The target is an MmcQ/YjbR family DNA-binding protein from Bacteroidota.

Target sequence: MDIEALRTYCLSLSPEVEEKFPFQKFRAARDVLVFYIGGHMFCYFDINDLSRVSMKCSEEEAILLREQYDCIGLPYNANKNFAKYWIGIDITRADDELIKRLIKGSLEIVGKKSITV

Starting minibinder: MSTVEELREARDRGELGGEAEKNPLVREAVEVIERLQALGLDAEASRLESLAFIYYTLHDSSPDGSAPDAIREAEARVRAQIARGERAIRAA

All structures and binding outcomes here are computed predictions, and none has been tested by experiment.

Round 1 introduces Thr57Trp into the starting binder, the initial reference, and gives a predicted loss. Thr57, in helix 3, rests against target Met41, Phe82 and Trp86. Tryptophan keeps these partners and hydrogen-bonds to target Tyr44, but contacts elsewhere disappear, suggesting that its bulk shifts the binder. The reference is unchanged.

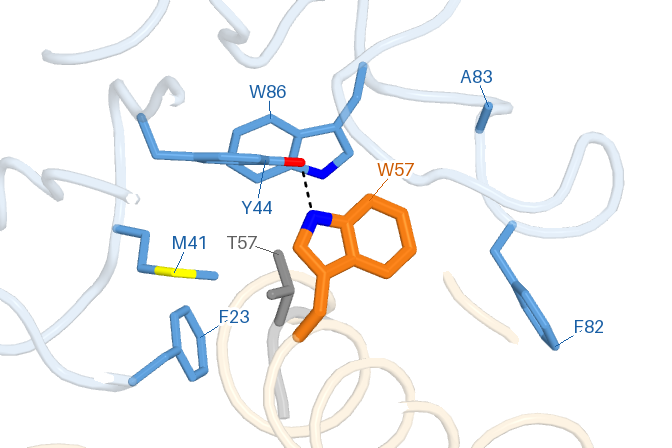
Thr57Trp near target Met41, Tyr44, Phe82 and Trp86, with the old side chain gray, the new one orange and target residues blue. Only one of the repeated predictions is pictured each time, with dashes for its possible hydrogen bonds; only those that persist from model to model count as bonds in the text.

Round 2 combines Arg11Lys, Gly18Leu and Glu19Asn, with no appreciable predicted change. In helix 1, lysine preserves the arginine's packing on target Phe21 and Gln24 and its salt bridge to target Asp31, so either cation appears to serve. In the following loop, Leu18 reaches target Lys20 and Tyr36, while Asn19 stays peripheral. None is kept.

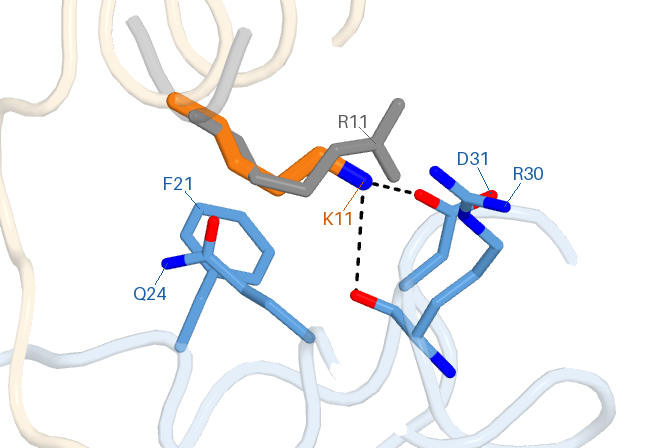
Arg11Lys beside target Phe21, Gln24, Arg30 and Asp31.

In round 3, Gln37Glu and Thr57Val produce a predicted gain. Glu37, in helix 2, adds a salt bridge to the glutamine's packing against target Arg27. Valine retains the threonine's contacts with target Met41, Phe82 and Trp86, replacing a hydroxyl with a methyl in greasy surroundings. Either change could be responsible, and both enter the reference.

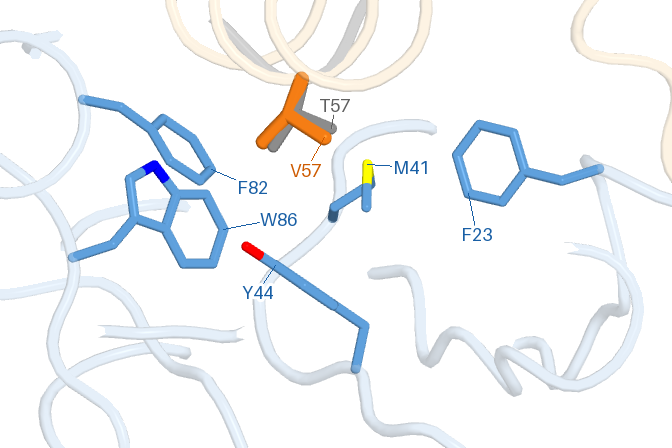
Thr57Val among target Phe23, Met41, Tyr44, Phe82 and Trp86.

Round 4 pairs Leu16His with Ile54Asn, for a predicted loss. Loop residue 16 keeps its backbone hydrogen bond to target Phe21, but its packing moves from that ring to target Glu19 and Lys20. In helix 3, Asn54 adds hydrogen bonds to target Asn77 and Asn79, which may not repay the cost of burying a polar group. Neither is retained.

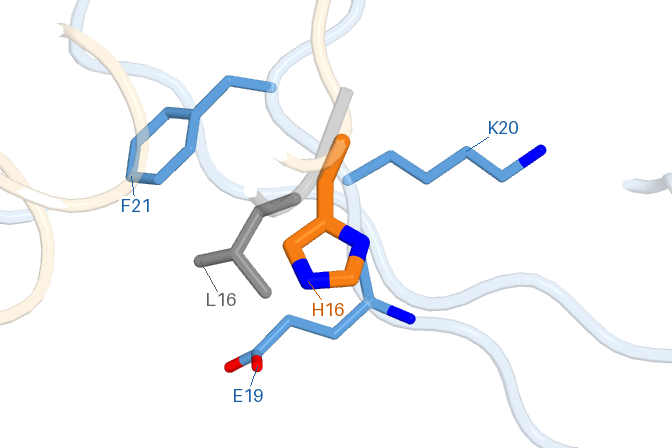
Leu16His alongside target Glu19, Lys20 and Phe21.

Val4Leu and Phe53Met follow in round 5 and bring a predicted loss. In helix 1, Leu4 keeps the valine's contact with target Ile47 but gives up Ile3. In helix 3, Met53 still meets target Phe23, Tyr44, Tyr76 and Asn77 but misses Ala29. This round cannot separate the two effects, and the reference stands.

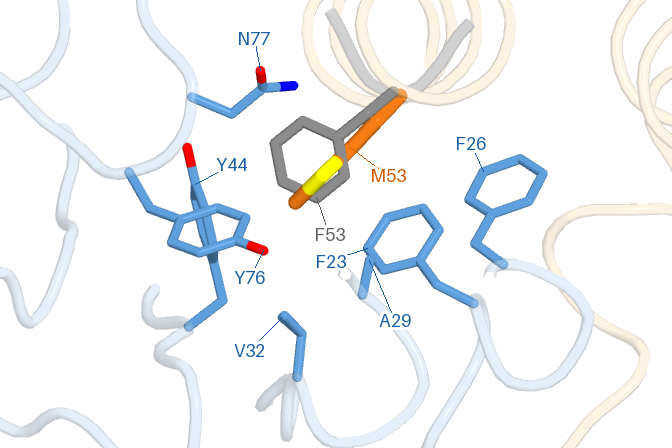
Phe53Met amid target Phe23, Ala29, Tyr44, Tyr76 and Asn77.

Round 6 tests Glu19Tyr with Glu49Asp, and the predicted loss is large. Glu49, in helix 3, hydrogen-bonds to the backbone of target Arg27, Ala28 and Ala29. The shorter aspartate loses the bond to Ala29 and the packing on Ala28, probably for lack of reach. Binder Tyr19 newly lies against target Lys20, Tyr36 and Gly39 and may displace its own loop, since binder Ala20 loses its backbone bond to target Pro22. Both are discarded.

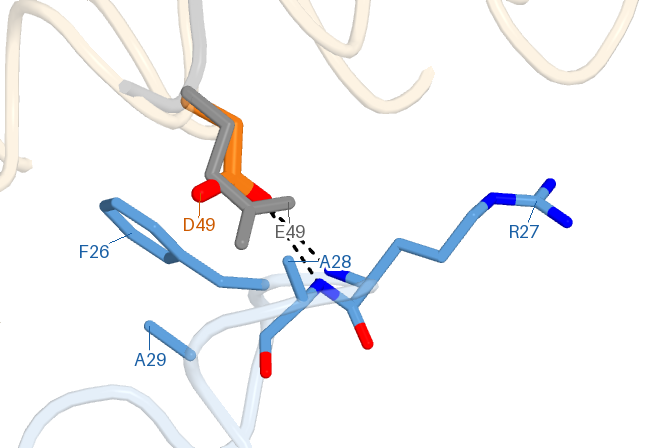
Glu49Asp at the target loop from Phe26 to Ala29.

In round 7, Glu49Arg and Ser61Asp cause a large predicted loss. Arg49 touches target Ala28 and Ala29 but makes none of the glutamate's hydrogen bonds, as expected when a donor replaces an acceptor facing backbone NH groups. Asp61, later in helix 3, exchanges a backbone hydrogen bond to target Lys56 for a salt bridge. Position 49 is the likelier cause, and the pair is dropped.

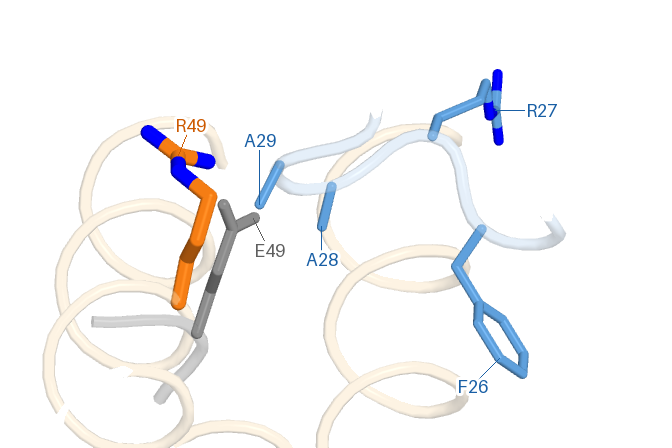
Glu49Arg next to target Phe26, Arg27, Ala28 and Ala29.

Round 8 makes Arg11Phe, Glu34Asp and Asp42Glu, yielding a predicted loss. Phe11 still packs on target Phe21 and Gln24 but forfeits the salt bridge to Asp31 and a hydrogen bond to the Arg30 backbone, a plausible explanation. Binder position 34, in helix 2, loses only a glancing contact, and Glu42, in helix 3, maintains the bridge to target Arg27. The reference stays.

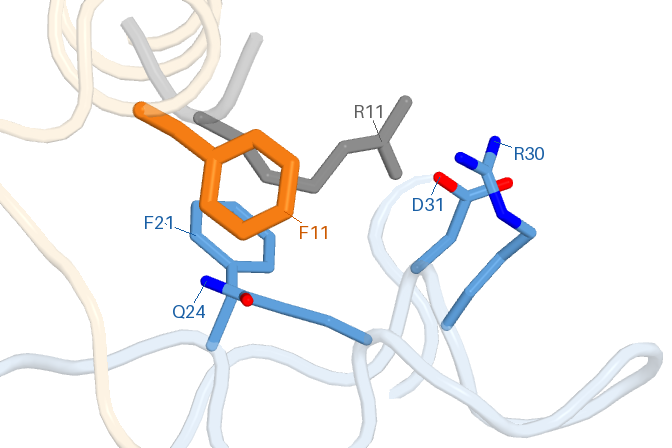
Arg11Phe facing target Phe21, Gln24, Arg30 and Asp31.

With Val30Asp and Ser50Met, round 9 shows a large predicted loss. Val30, in helix 2, packs on target Lys25 and Phe26, whereas aspartate keeps only Lys25 and likely suits the aromatic ring poorly. In helix 3, Met50 replaces the serine's hydrogen bonds to target Asn77 with packing and may crowd the site. Neither is carried forward.

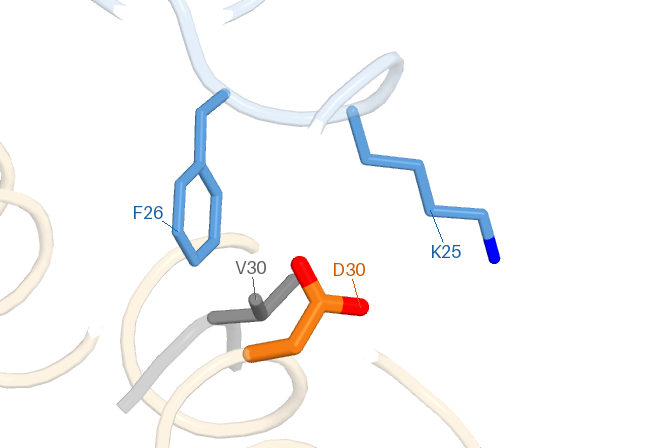
Val30Asp beside target Lys25 and Phe26.

Round 10 applies Gly17Ala and Ser50Ala, leaving the prediction essentially level. Loop residue 17 only grazes the target in either form. Ala50 loses the side-chain hydrogen bond to target Asn77 but keeps the backbone one, suggesting that small size matters more here than the hydroxyl. The reference is unaltered.

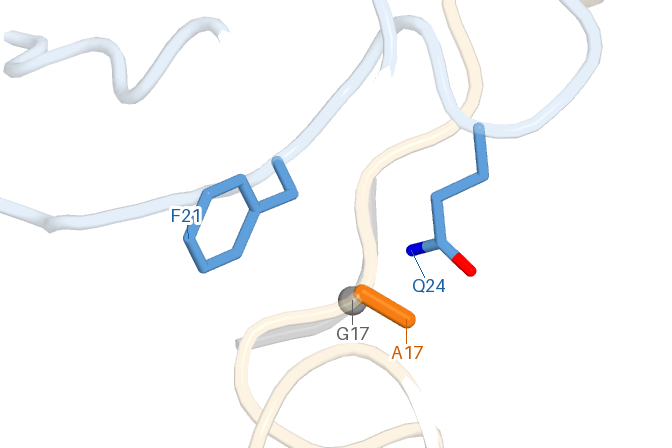
Gly17Ala near target Phe21 and Gln24.

Round 11 combines Ala10Arg, Ser62Asp and Ala74Glu for a predicted gain. None of the original residues contacts the target steadily. Glu74, in helix 4, now hydrogen-bonds to target Asn79 and Asn81, while loop residue Asp62 brushes target Lys56 and Arg10, in helix 1, remains unengaged. Glu74 offers the clearest explanation, although it is not tested alone. All three join the reference.

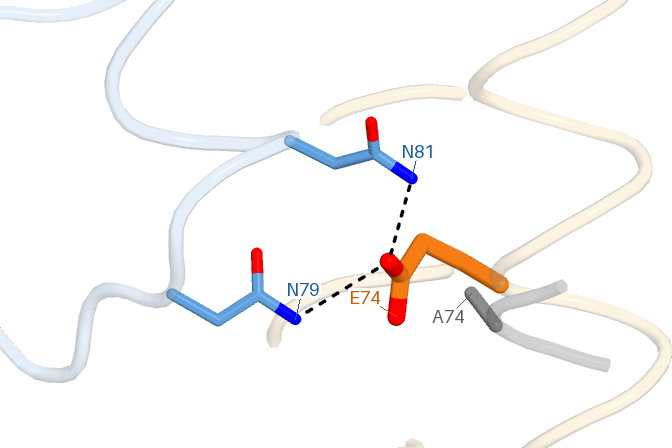
Ala74Glu with target Asn79 and Asn81.

In round 12, Leu7Asn, Glu37Asp and Asp60Leu lead to a large predicted loss. Leu7, in helix 1, packs on target Arg7, Glu19, Phe21 and Leu33, and asparagine trades all of this for a hydrogen bond to Glu19. Asp37 keeps the bridge to target Arg27. Leu60, in helix 3, adds packing on target Tyr36 but loses the side-chain bond to the Met41 backbone. Both polarity swaps may contribute, and the set is rejected.

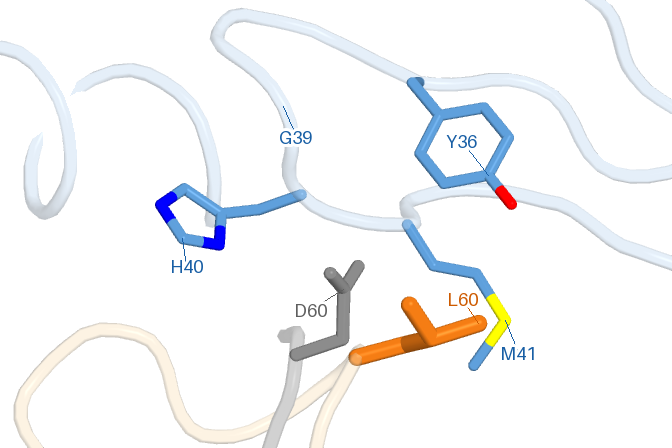
Asp60Leu near target Tyr36, Gly39, His40 and Met41.

Round 13 makes Asp60Asn alone, and the result is a predicted gain. Asparagine keeps the hydrogen bond to the target Met41 backbone, adds one to the Gly39 backbone and packs on His40. A neutral amide, able to donate as well as accept, probably fits this stretch of backbone better than a carboxylate. This design becomes the reference.

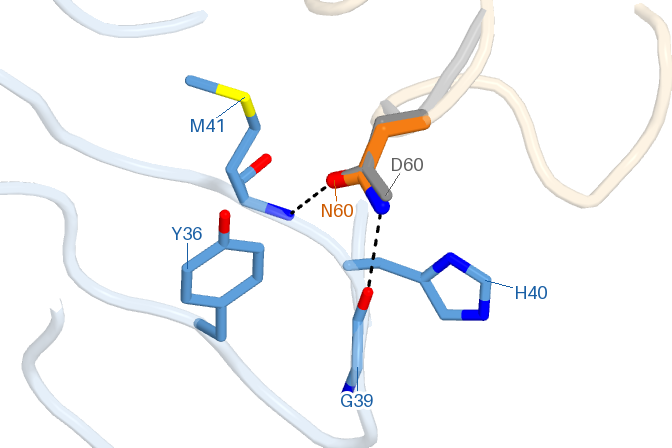
Asp60Asn against target Tyr36, Gly39, His40 and Met41.

Round 14 revisits Phe53Met by itself, and the predicted interface is about as good as before. Methionine again loses target Ala29, but now adds Phe26 and Val32, so a flexible hydrophobic chain seems able to replace the ring. This points to Val4Leu in round 5, although the reference has changed since then. Phe53 remains.

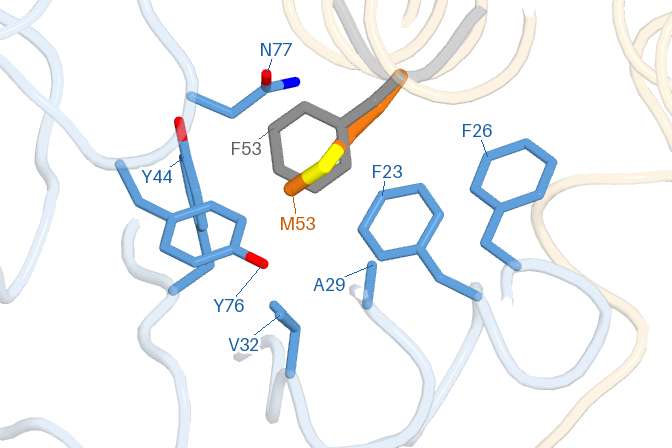
Phe53Met surrounded by target Phe23, Phe26, Val32, Tyr44 and Tyr76.

Leu16Ala, Glu21Pro and Ala52Arg, in round 15, incur a large predicted loss. The complex can no longer be modelled with confidence, so contacts cannot explain the result. In the reference, loop residues Leu16 and Glu21 pack on target Phe21 and Lys25 respectively, and Ala52, in helix 3, skims target Phe26. Lost packing, a constrained loop or crowding could each contribute. None is adopted.

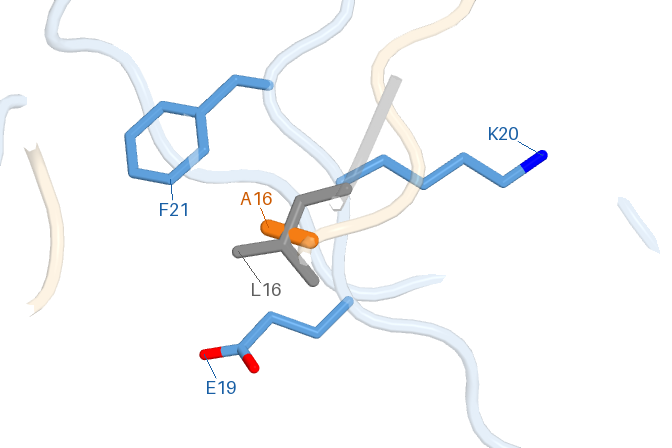
Leu16Ala with target Glu19, Lys20 and Phe21.

Round 16 tests Val4Leu, Glu73Asn and Glu74Lys, with a large predicted loss. In helix 4, Lys74 abandons the hydrogen bonds to target Asn79 and Asn81, and Asn73 loses a marginal contact. Leu4 adds contacts with target Ile3 and Glu4, but binder Leu7 leaves target Arg7 and Ile47, suggesting that helix 1 shifts. Either region could be responsible, and the reference holds.

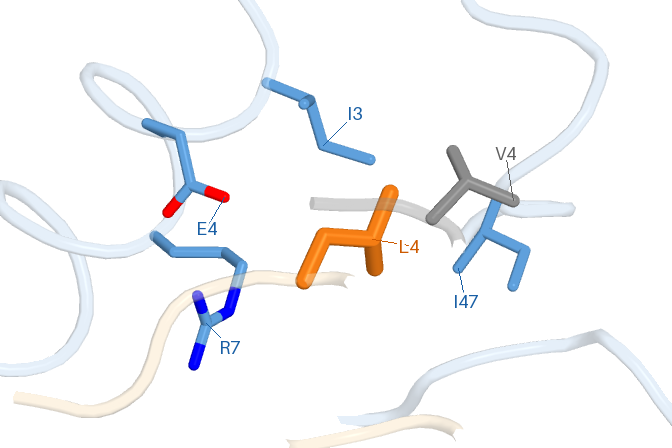
Val4Leu near target Ile3, Glu4, Arg7 and Ile47, with the old binder laid onto the new pose.

In round 17, the single mutation Val57Glu gives a large predicted loss. Glutamate hydrogen-bonds to target Tyr44 and still meets Met41 and Phe82, but loses the valine's contact with Trp86. Burying a charge in this hydrophobic patch probably costs more than the bond returns. Val57 is retained.

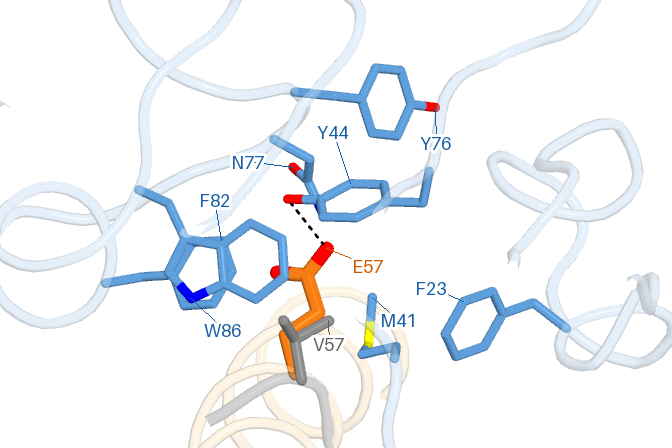
Val57Glu among target Met41, Tyr44, Phe82 and Trp86.

Round 18 pairs Glu19Gln with Glu73Ile and registers no clear predicted change. Before and after, the two positions make only glancing contact, with target Pro22 and Asn81 respectively. Binder Asn60 loses its links to target Gly39 and His40 without evident cost, so these may not fully explain its advantage. The reference is kept.

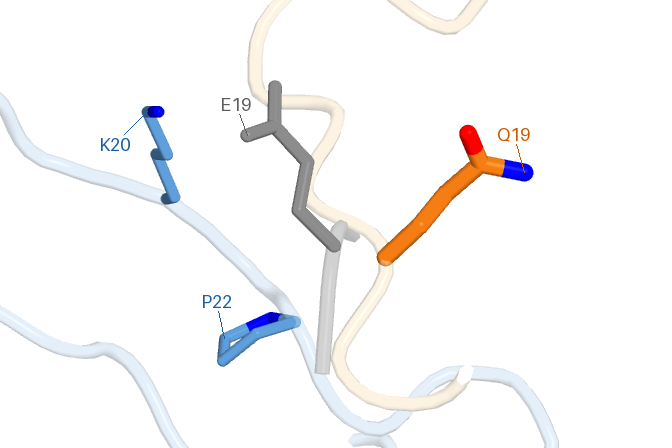
Glu19Gln near target Lys20 and Pro22.

The best design is that of round 13, carrying Ala10Arg, Gln37Glu, Thr57Val, Asp60Asn, Ser62Asp and Ala74Glu. It shows a large predicted gain over the start, with a confidently modelled interface.

Final minibinder: MSTVEELRERRDRGELGGEAEKNPLVREAVEVIERLEALGLDAEASRLESLAFIYYVLHNSDPDGSAPDAIREEEARVRAQIARGERAIRAA

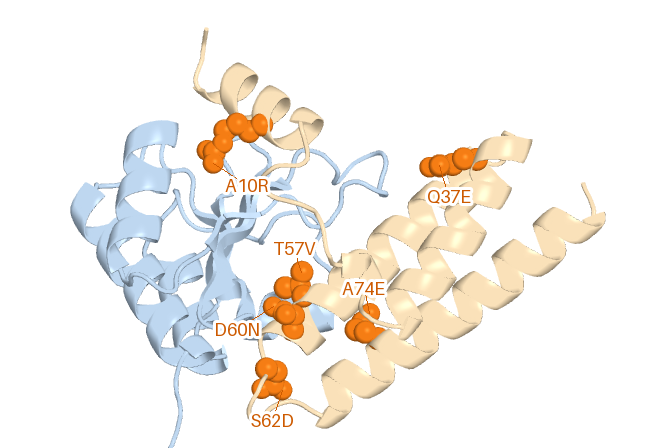
The final complex, with the target pale blue, the binder pale orange and side chains that differ from the start as orange spheres.

The predictions favor a hydrophobic center on binder helix 3: phenylalanine or methionine at 53 against target Phe23, Tyr44 and Tyr76, and a compact valine at 57 against target Met41, Phe82 and Trp86. Around it, they favor glutamate at 49 for the target's Arg27 to Ala29 backbone, a small residue at 50 and asparagine at 60. Mostly on the evidence of combined mutations, they also favor nonpolar Val4, Leu7, Leu16, Val30 and Ile54 in the binder, a cation at 11 for target Asp31, acids at 37 and 42 for target Arg27, and glutamate at 74 for target Asn79 and Asn81. The changes to avoid are bulk or charge at 57, a shorter or positive side chain at 49, and polar replacements at the nonpolar positions, even when they offer a new hydrogen bond.